A helical surface that mixes tyrosines and small nonpolar side chains with charged ones poses a chemical problem: a binder has to cover the greasy parts without stranding a charge away from water. Here that surface belongs to ribosome modulation factor, and the binder is a nanobody. Nothing has been assayed, so every structure and effect on binding is a model's prediction.

Target: MPRQNGLGWDLESLSRAYRQGYAAGYIGMARDRCPYRGDVVVSAWEAGWEDGAITLAEAHKVERVRIA

Starting nanobody: EVQLVESGGGLVQPGGSLRLSCAASGFTISDSLMAWFRQAPGKEREGVSGILPDDGSTYYADSVKGRFTISSDNAKNTVYLQMNSLRPEDTAVYYCARPAFRESRGRTYIERDYWGKGTLVTVSS

Predicted structure:
């Protein structure tokens, strides 16, 4: 099981980065606002960012269907 | 039953301040991302601020950074938006939201999103 070694992160830290990216994407912050450095943790944050942006877009789609 | 109830909106002069509240019921806010959105007349709804109450991290749109502060009181299950230095372009209906995607103690759940009915903020001289 990998541990933090100055370039990497443990699973809890990657989950936190994902959640933080999700929050940023959900409110529409730019993707380039990622506060992290390092390929693995940046990838976790960006995956969250994309999922947050998708969640907002899907909420608008569902609401339009129900109203119409 | 999940509910989000916004309050604290009103009419204020430019440069003034307001504090919005979002009282949540039917779930625990520390398990979720909580966010504020706003929609001005004739414009699309836009994100304003977000908070992850379990670790206290906060997020702001560039247009409000430095003027607005999001916070939570987990014991009261309530999220706040302190709005300072208000401008006419901040005029909008403000909505509290919880997204469909949430995490709870290392698990990720897919649930429907919830939005409040909104509270009107008018910034006008």
């Amino acid at each position: 099981m990998p541990r933090q070694n100055g370039l990497g992160w443990d699973l809890e830290s990657l989950s936190r980065a994902y959640r933080q990216g999700y929050a940023a994407g959900y409110i529409g912050m730019a993707r380039d606002r990622c506060p992290y450095r390092g390929d693995v943790v940046v990838s976790a944050w960006e995956a969250g960012w994309e999922d947050g942006a998708i969640t907002l877009a899907e909420a608008h789609k569902v609401e339009r269907v129900r109203i119409a | 039953e999940v509910q989000l109830v916004e309050s604290g909106g009103g009419l204020v002069q430019p440069g003034g301040s307001l504090r919005l509240s979002c009282a949540a019921s039917g779930f625990t806010i520390s398990d979720s991302l909580m966010a504020w959105f706003r929609q001005a007349p004739g414009k699309e709804r836009e994100g304003v601020s977000g908070i992850l109450p379990d670790d206290g991290s906060t997020y702001y749109a560039d247009s409000v950074k430095g003027r607005f502060t999001i916070s939570s009181d987990n014991a009261k299950n309530t999220v706040y938006l302190q709005m300072n230095s208000l401008r006419p372009e901040d005029t909008a209906v403000y909505y509290c939201a919880r997204p469909a995607f949430r995490e709870s103690r290392g698990r990720t759940y897919i649930e429907r999103d919830y939005w409040g009915k909104g509270t009107l903020v008018t910034v006008s001289s």

Numbering runs sequentially along each chain, without an antibody scheme. At the start, the nanobody's L33, L52, Y59 and P99 lie against the target stretch from R19 to M29, while its D54 and D62 pair with target R19 and R33. Each variant is compared with the parent, the best design so far.

## CDR2 and CDR3 together

Does D55E/Y59R/A100L favor or disfavor complex formation? It is predicted to disfavor it strongly, leaving no reliable pose. Binder D55 and A100 only graze the target, whereas Y59 covers target Q20, A23 and M29. Trading that ring for a charge is a plausible culprit, though the replacements cannot be separated here.

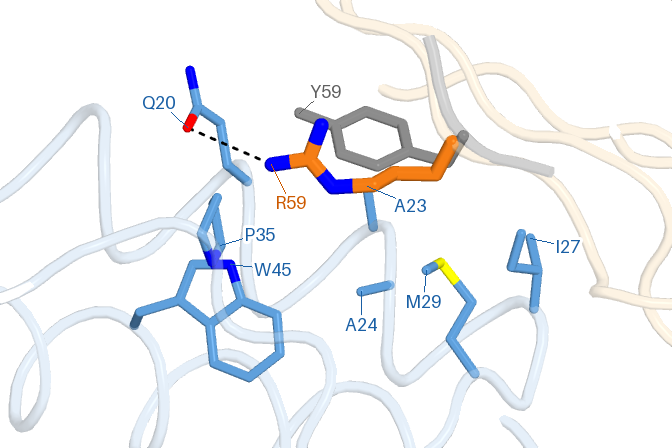
Y59R near target Q20, A23 and M29, with the old side chain gray, the new one orange and target residues blue. Each close-up shows one of several predicted models, with close polar atoms joined by dashes; only those that persist from model to model count as bonds in the text.

## A longer acid

Would D113E loosen the nanobody's grip? No, the predicted grip stays about the same. In CDR3, the aspartate rests against target A59, while the longer glutamate hydrogen-bonds to target Y26. One contact replaces another, and the parent stays.

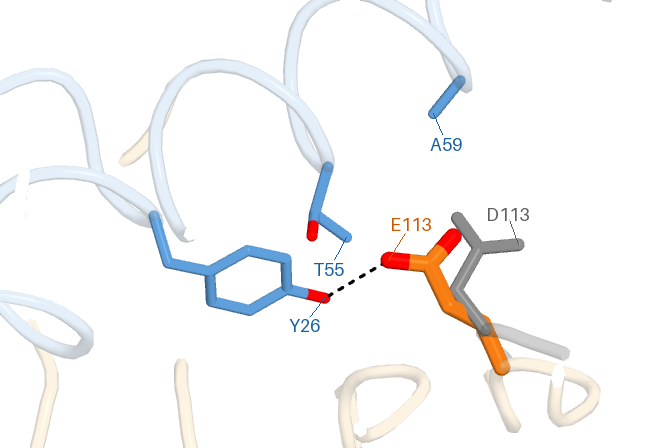
D113E with target Y26, T55 and A59.

## One methyl group

Does T108S damage binding? It doesn't; modelled binding is essentially stable. Neither side chain at this CDR3 position keeps contact with the target. A salt bridge appears between framework R45 and target E63, but brings no clear benefit, and serine is not kept.

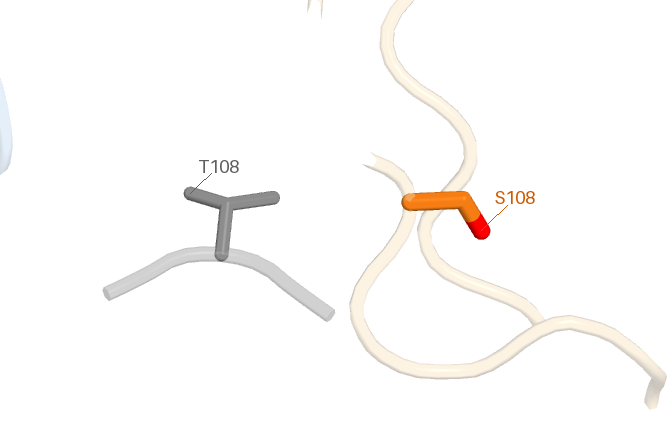
T108S, with the old binder overlaid on the new pose.

## From ring to charge in CDR3

Before Y109R goes on an order sheet, would it hurt binding? No, it is predicted to help. Neither residue touches the target consistently, so the effect looks indirect. Framework E44 gains a salt bridge to target R64, and R45 gains one to target E63 plus a backbone hydrogen bond with H60. Binder A35 loses contact with target Y26. The framework pairings may explain the gain, and this variant becomes the parent.

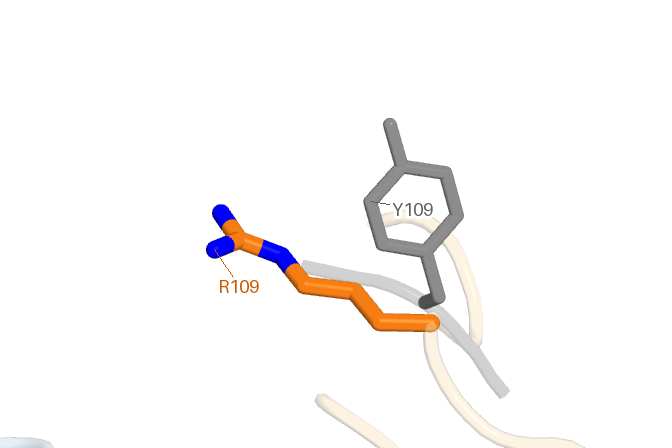
Y109R, with no target residue close enough to draw.

## Three hydrophobic replacements

What does L33F/E103L/D113L do to the interaction? It loosens it severely in the model, which finds no convincing pose. In the parent, CDR1's L33 fits against target A23 and Y26, E103 touches target Y18, and D113 now hydrogen-bonds to Y26. Phenylalanine may crowd the first site, and leucine cannot make that hydrogen bond, but no single cause is established.

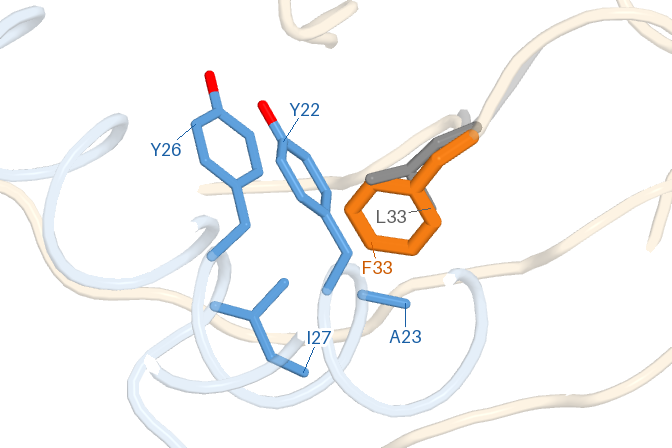
L33F beside target Y22, A23, Y26 and I27.

## Polar positions in two loops

Is the complex favored or disfavored by S57L/R102N/D113L? Heavily disfavored, by prediction, with no dependable pose. Binder S57 merely brushes target Q20, and R102 has a backbone hydrogen bond with target Y22. D113L again removes a partner for target Y26, which makes it suspect, although it is never tested alone.

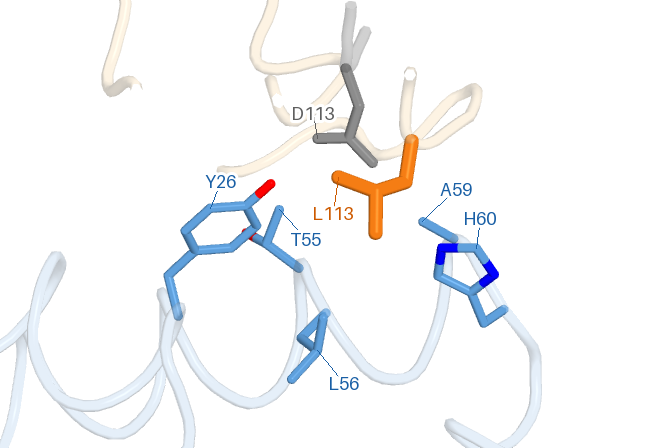
D113L near target Y26, L56 and A59.

## Proline to tyrosine

Would a P99Y variant lose its hold? No, the computed hold is about equal. CDR3's proline lies against target Y26, while tyrosine meets target Y22 and the pose shifts. Binder F101 moves from target Y18 to R19, and A100 and R102 lose their backbone hydrogen bonds with Y22. Gains and losses seem to cancel, so the parent stays.

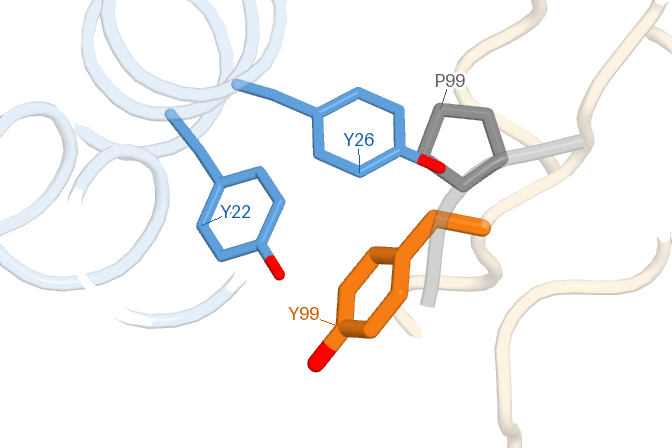
P99Y beside target Y22 and Y26.

## All three loops

Does L33Y/Y59K/S104A harm binding? It does: predicted binding suffers badly, and no pose is trustworthy. Binder L33 grows bulkier beside target A23 and Y26, Y59 gives up the ring covering Q20, A23, A24 and M29, and S104 loses a hydroxyl that bonds to target D51. Any of these could contribute.

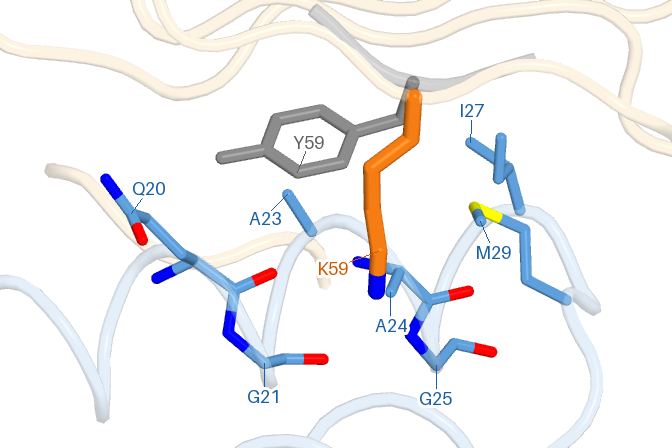
Y59K overlaid on the parent's pose, near target Q20, A23, A24 and M29.

## Along CDR2

Would ordering D54E/S57N/Y59K mean giving up binding? Yes, a great deal of it in the prediction, with no settled pose. Glutamate keeps the charge that pairs binder D54 with target R19 but changes its reach, and S57 hardly touches the target. Once again, a heavy loss accompanies a positive charge in place of Y59.

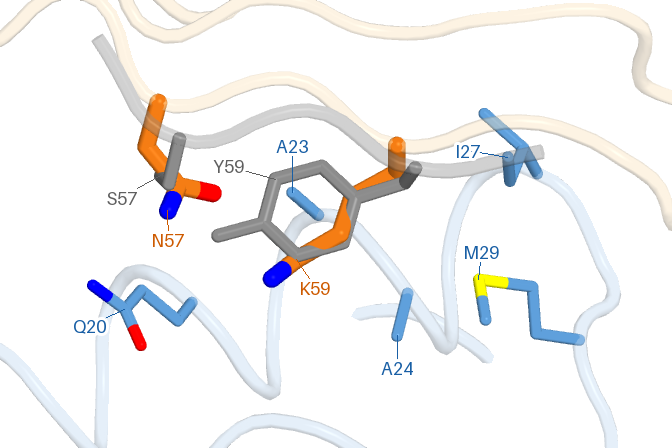
Y59K and S57N near target Q20, A23 and M29.

## Leucine to alanine

How does L52A affect the interaction? It is predicted to loosen it. CDR2's leucine lies across target R19, Q20 and A23, and alanine is too short to keep those contacts. The branched side chain probably earns its place by shielding this piece of helix from water.

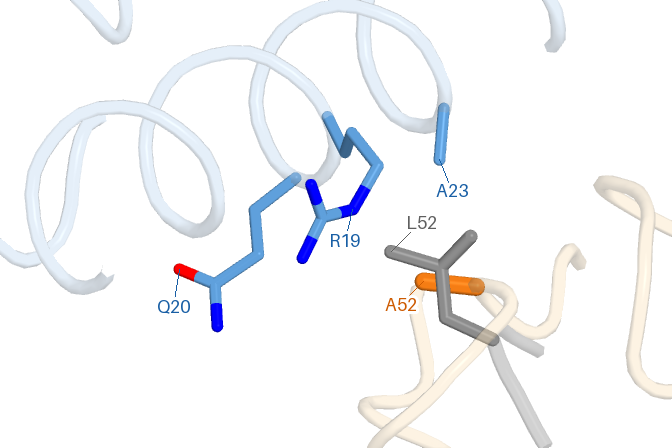
L52A opposite target R19, Q20 and A23.

## Within CDR3

Does E103D/S104L/D113Q favor or disfavor the complex? Neither; predicted formation is about unchanged. Binder D103 makes a backbone hydrogen bond with target Y18, and L104 trades serine's bonds to target D51 for packing against L14 and Y18. Q113 keeps the hydrogen bond to target Y26, suggesting that this contact needs no charge. The parent is retained.

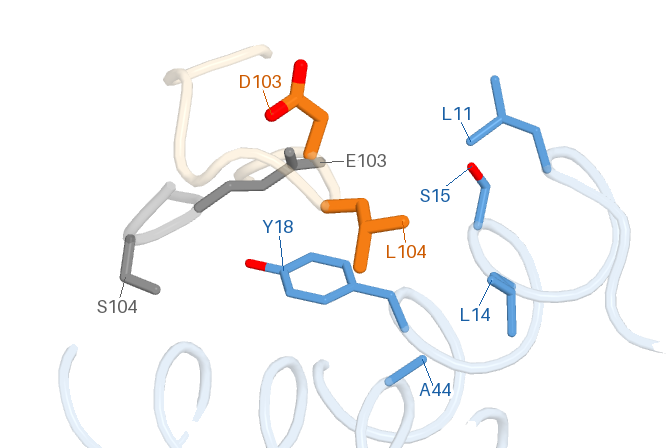
S104L and E103D near target L14 and Y18, with the old binder overlaid on the new pose.

## Glycine to leucine

Would G50L weaken the grip? Yes, the modelled grip loosens. CDR2's glycine only skims target I27, while leucine reaches A23, Y26 and I27. However, binder L33 loses its own contacts with A23 and Y26. The new side chain appears to displace a neighbor that already fits well.

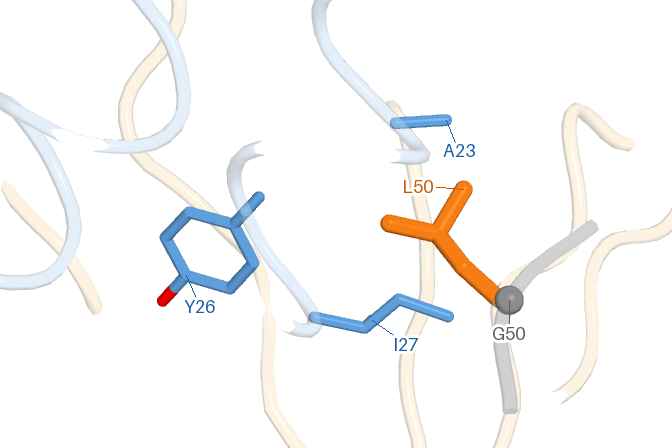
G50L against target A23, Y26 and I27.

## Lysine alone

Is Y59K by itself damaging? It is, severely so in the prediction, and no credible pose remains. Tyrosine offers a broad face to target Q20, A23, A24 and M29. Lysine is narrow and flexible, and its charge probably suits this largely nonpolar patch poorly. This replacement could by itself account for the losses in both earlier variants containing it.

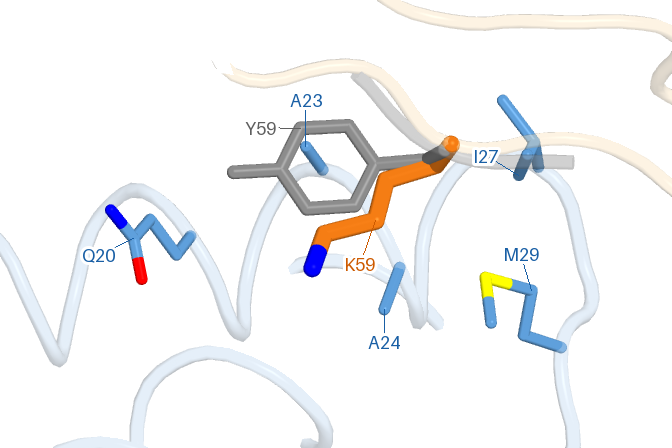
Y59K with target Q20, A23, A24, I27 and M29.

## A ring, a base and an acid

If D55F/Y59R/D113E were ordered, would binding suffer? Yes, greatly, according to the model, which cannot place it reliably. Phenylalanine cannot keep binder D55's hydrogen bond to target Q20, and arginine replaces the Y59 ring. D113E was tolerated earlier, so suspicion falls on the other two, especially Y59R given the lysine result.

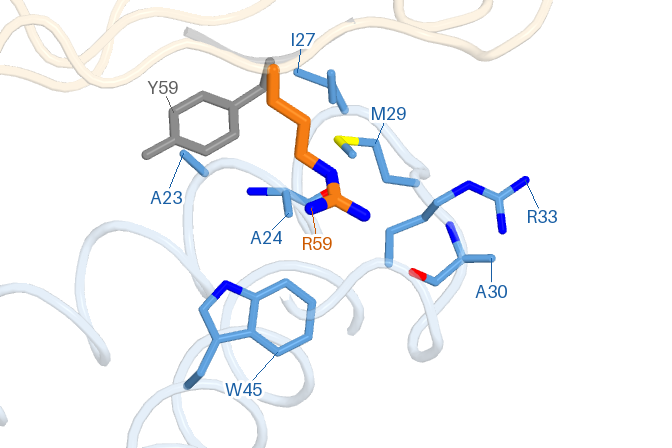
Y59R overlaid on the parent's pose, near target A23, M29 and R33.

## Three CDR3 positions

What does P99Y/S104L/D113E do to the interaction? It is predicted to tighten it. The pose shifts, and binder Y99 hydrogen-bonds to target Y22 while packing against Y22 and T55. E113 keeps the bond to target Y26 and also leans on its ring, whereas L104 gives up target D51 and finds no lasting partner.

Elsewhere, binder A35 regains target Y26, D55 meets R16, and F101 moves from Y18 to R19, while the A100 and R102 backbone bonds to Y22 disappear. Each replacement has appeared in a neutral variant, so the benefit may depend on combining them. This becomes the parent.

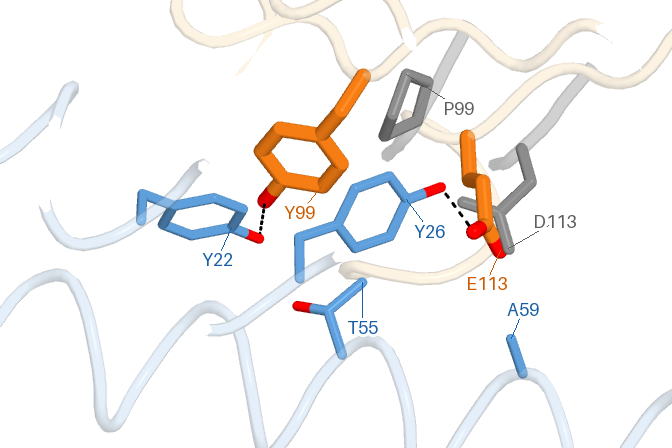
D113E and P99Y with target Y22, Y26, T55 and A59.

## Glutamate to proline

Does E113P favor or disfavor formation of the complex? It is predicted to disfavor it sharply, with no reliable pose. Glutamate both bonds to and packs against target Y26. Proline has no polar side chain to offer and restricts the backbone, so lost bonding, a distorted CDR3 or both could be responsible.

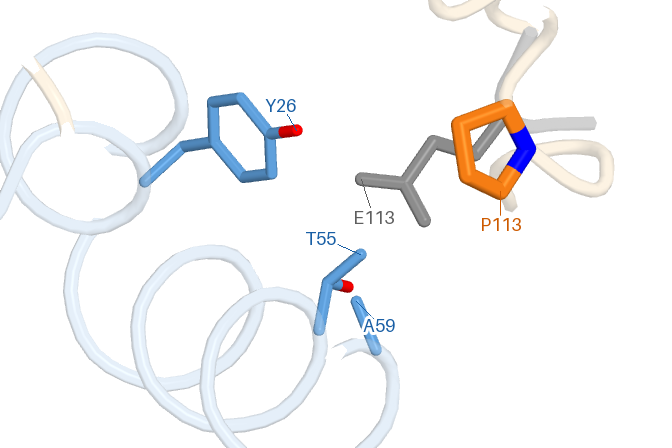
E113P near target Y26, T55 and A59.

## What this target wants

The best design carries P99Y/S104L/Y109R/D113E: EVQLVESGGGLVQPGGSLRLSCAASGFTISDSLMAWFRQAPGKEREGVSGILPDDGSTYYADSVKGRFTISSDNAKNTVYLQMNSLRPEDTAVYYCARYAFRELRGRTRIEREYWGKGTLVTVSS

Its predicted binding is far better than the starting nanobody's, although the modelled interface is only moderately certain. In this pose, binder R109 does reach the target, pairing with D51 and contacting I54 and T55.

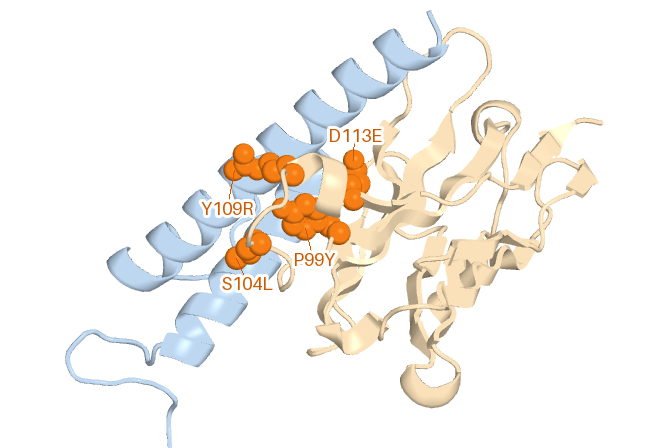
The whole final complex, with the target pale blue, the binder pale orange and side chains that differ from the start as orange spheres.

The predictions favor uncharged cover over the target helix from R19 to I27: tyrosine at binder position 59, leucine at 52, and a small residue at 50 that leaves room for L33. Around target Y22 and Y26, they favor a hydrogen-bonding side chain at binder 113, and tyrosine at 99 when combined with L104 and E113. Arginine is preferred to tyrosine at 109. Charge pairs flank this core, with binder D54, D62, E44 and R45 meeting target R19, R33, R64 and E63, though their individual worth is untested.

The replacements to avoid are a positive charge at binder 59, a shortened side chain at 52, bulk at 50 and proline at 113. Aromatics at 33 and leucine at 113 also look risky, but only on the evidence of combined changes.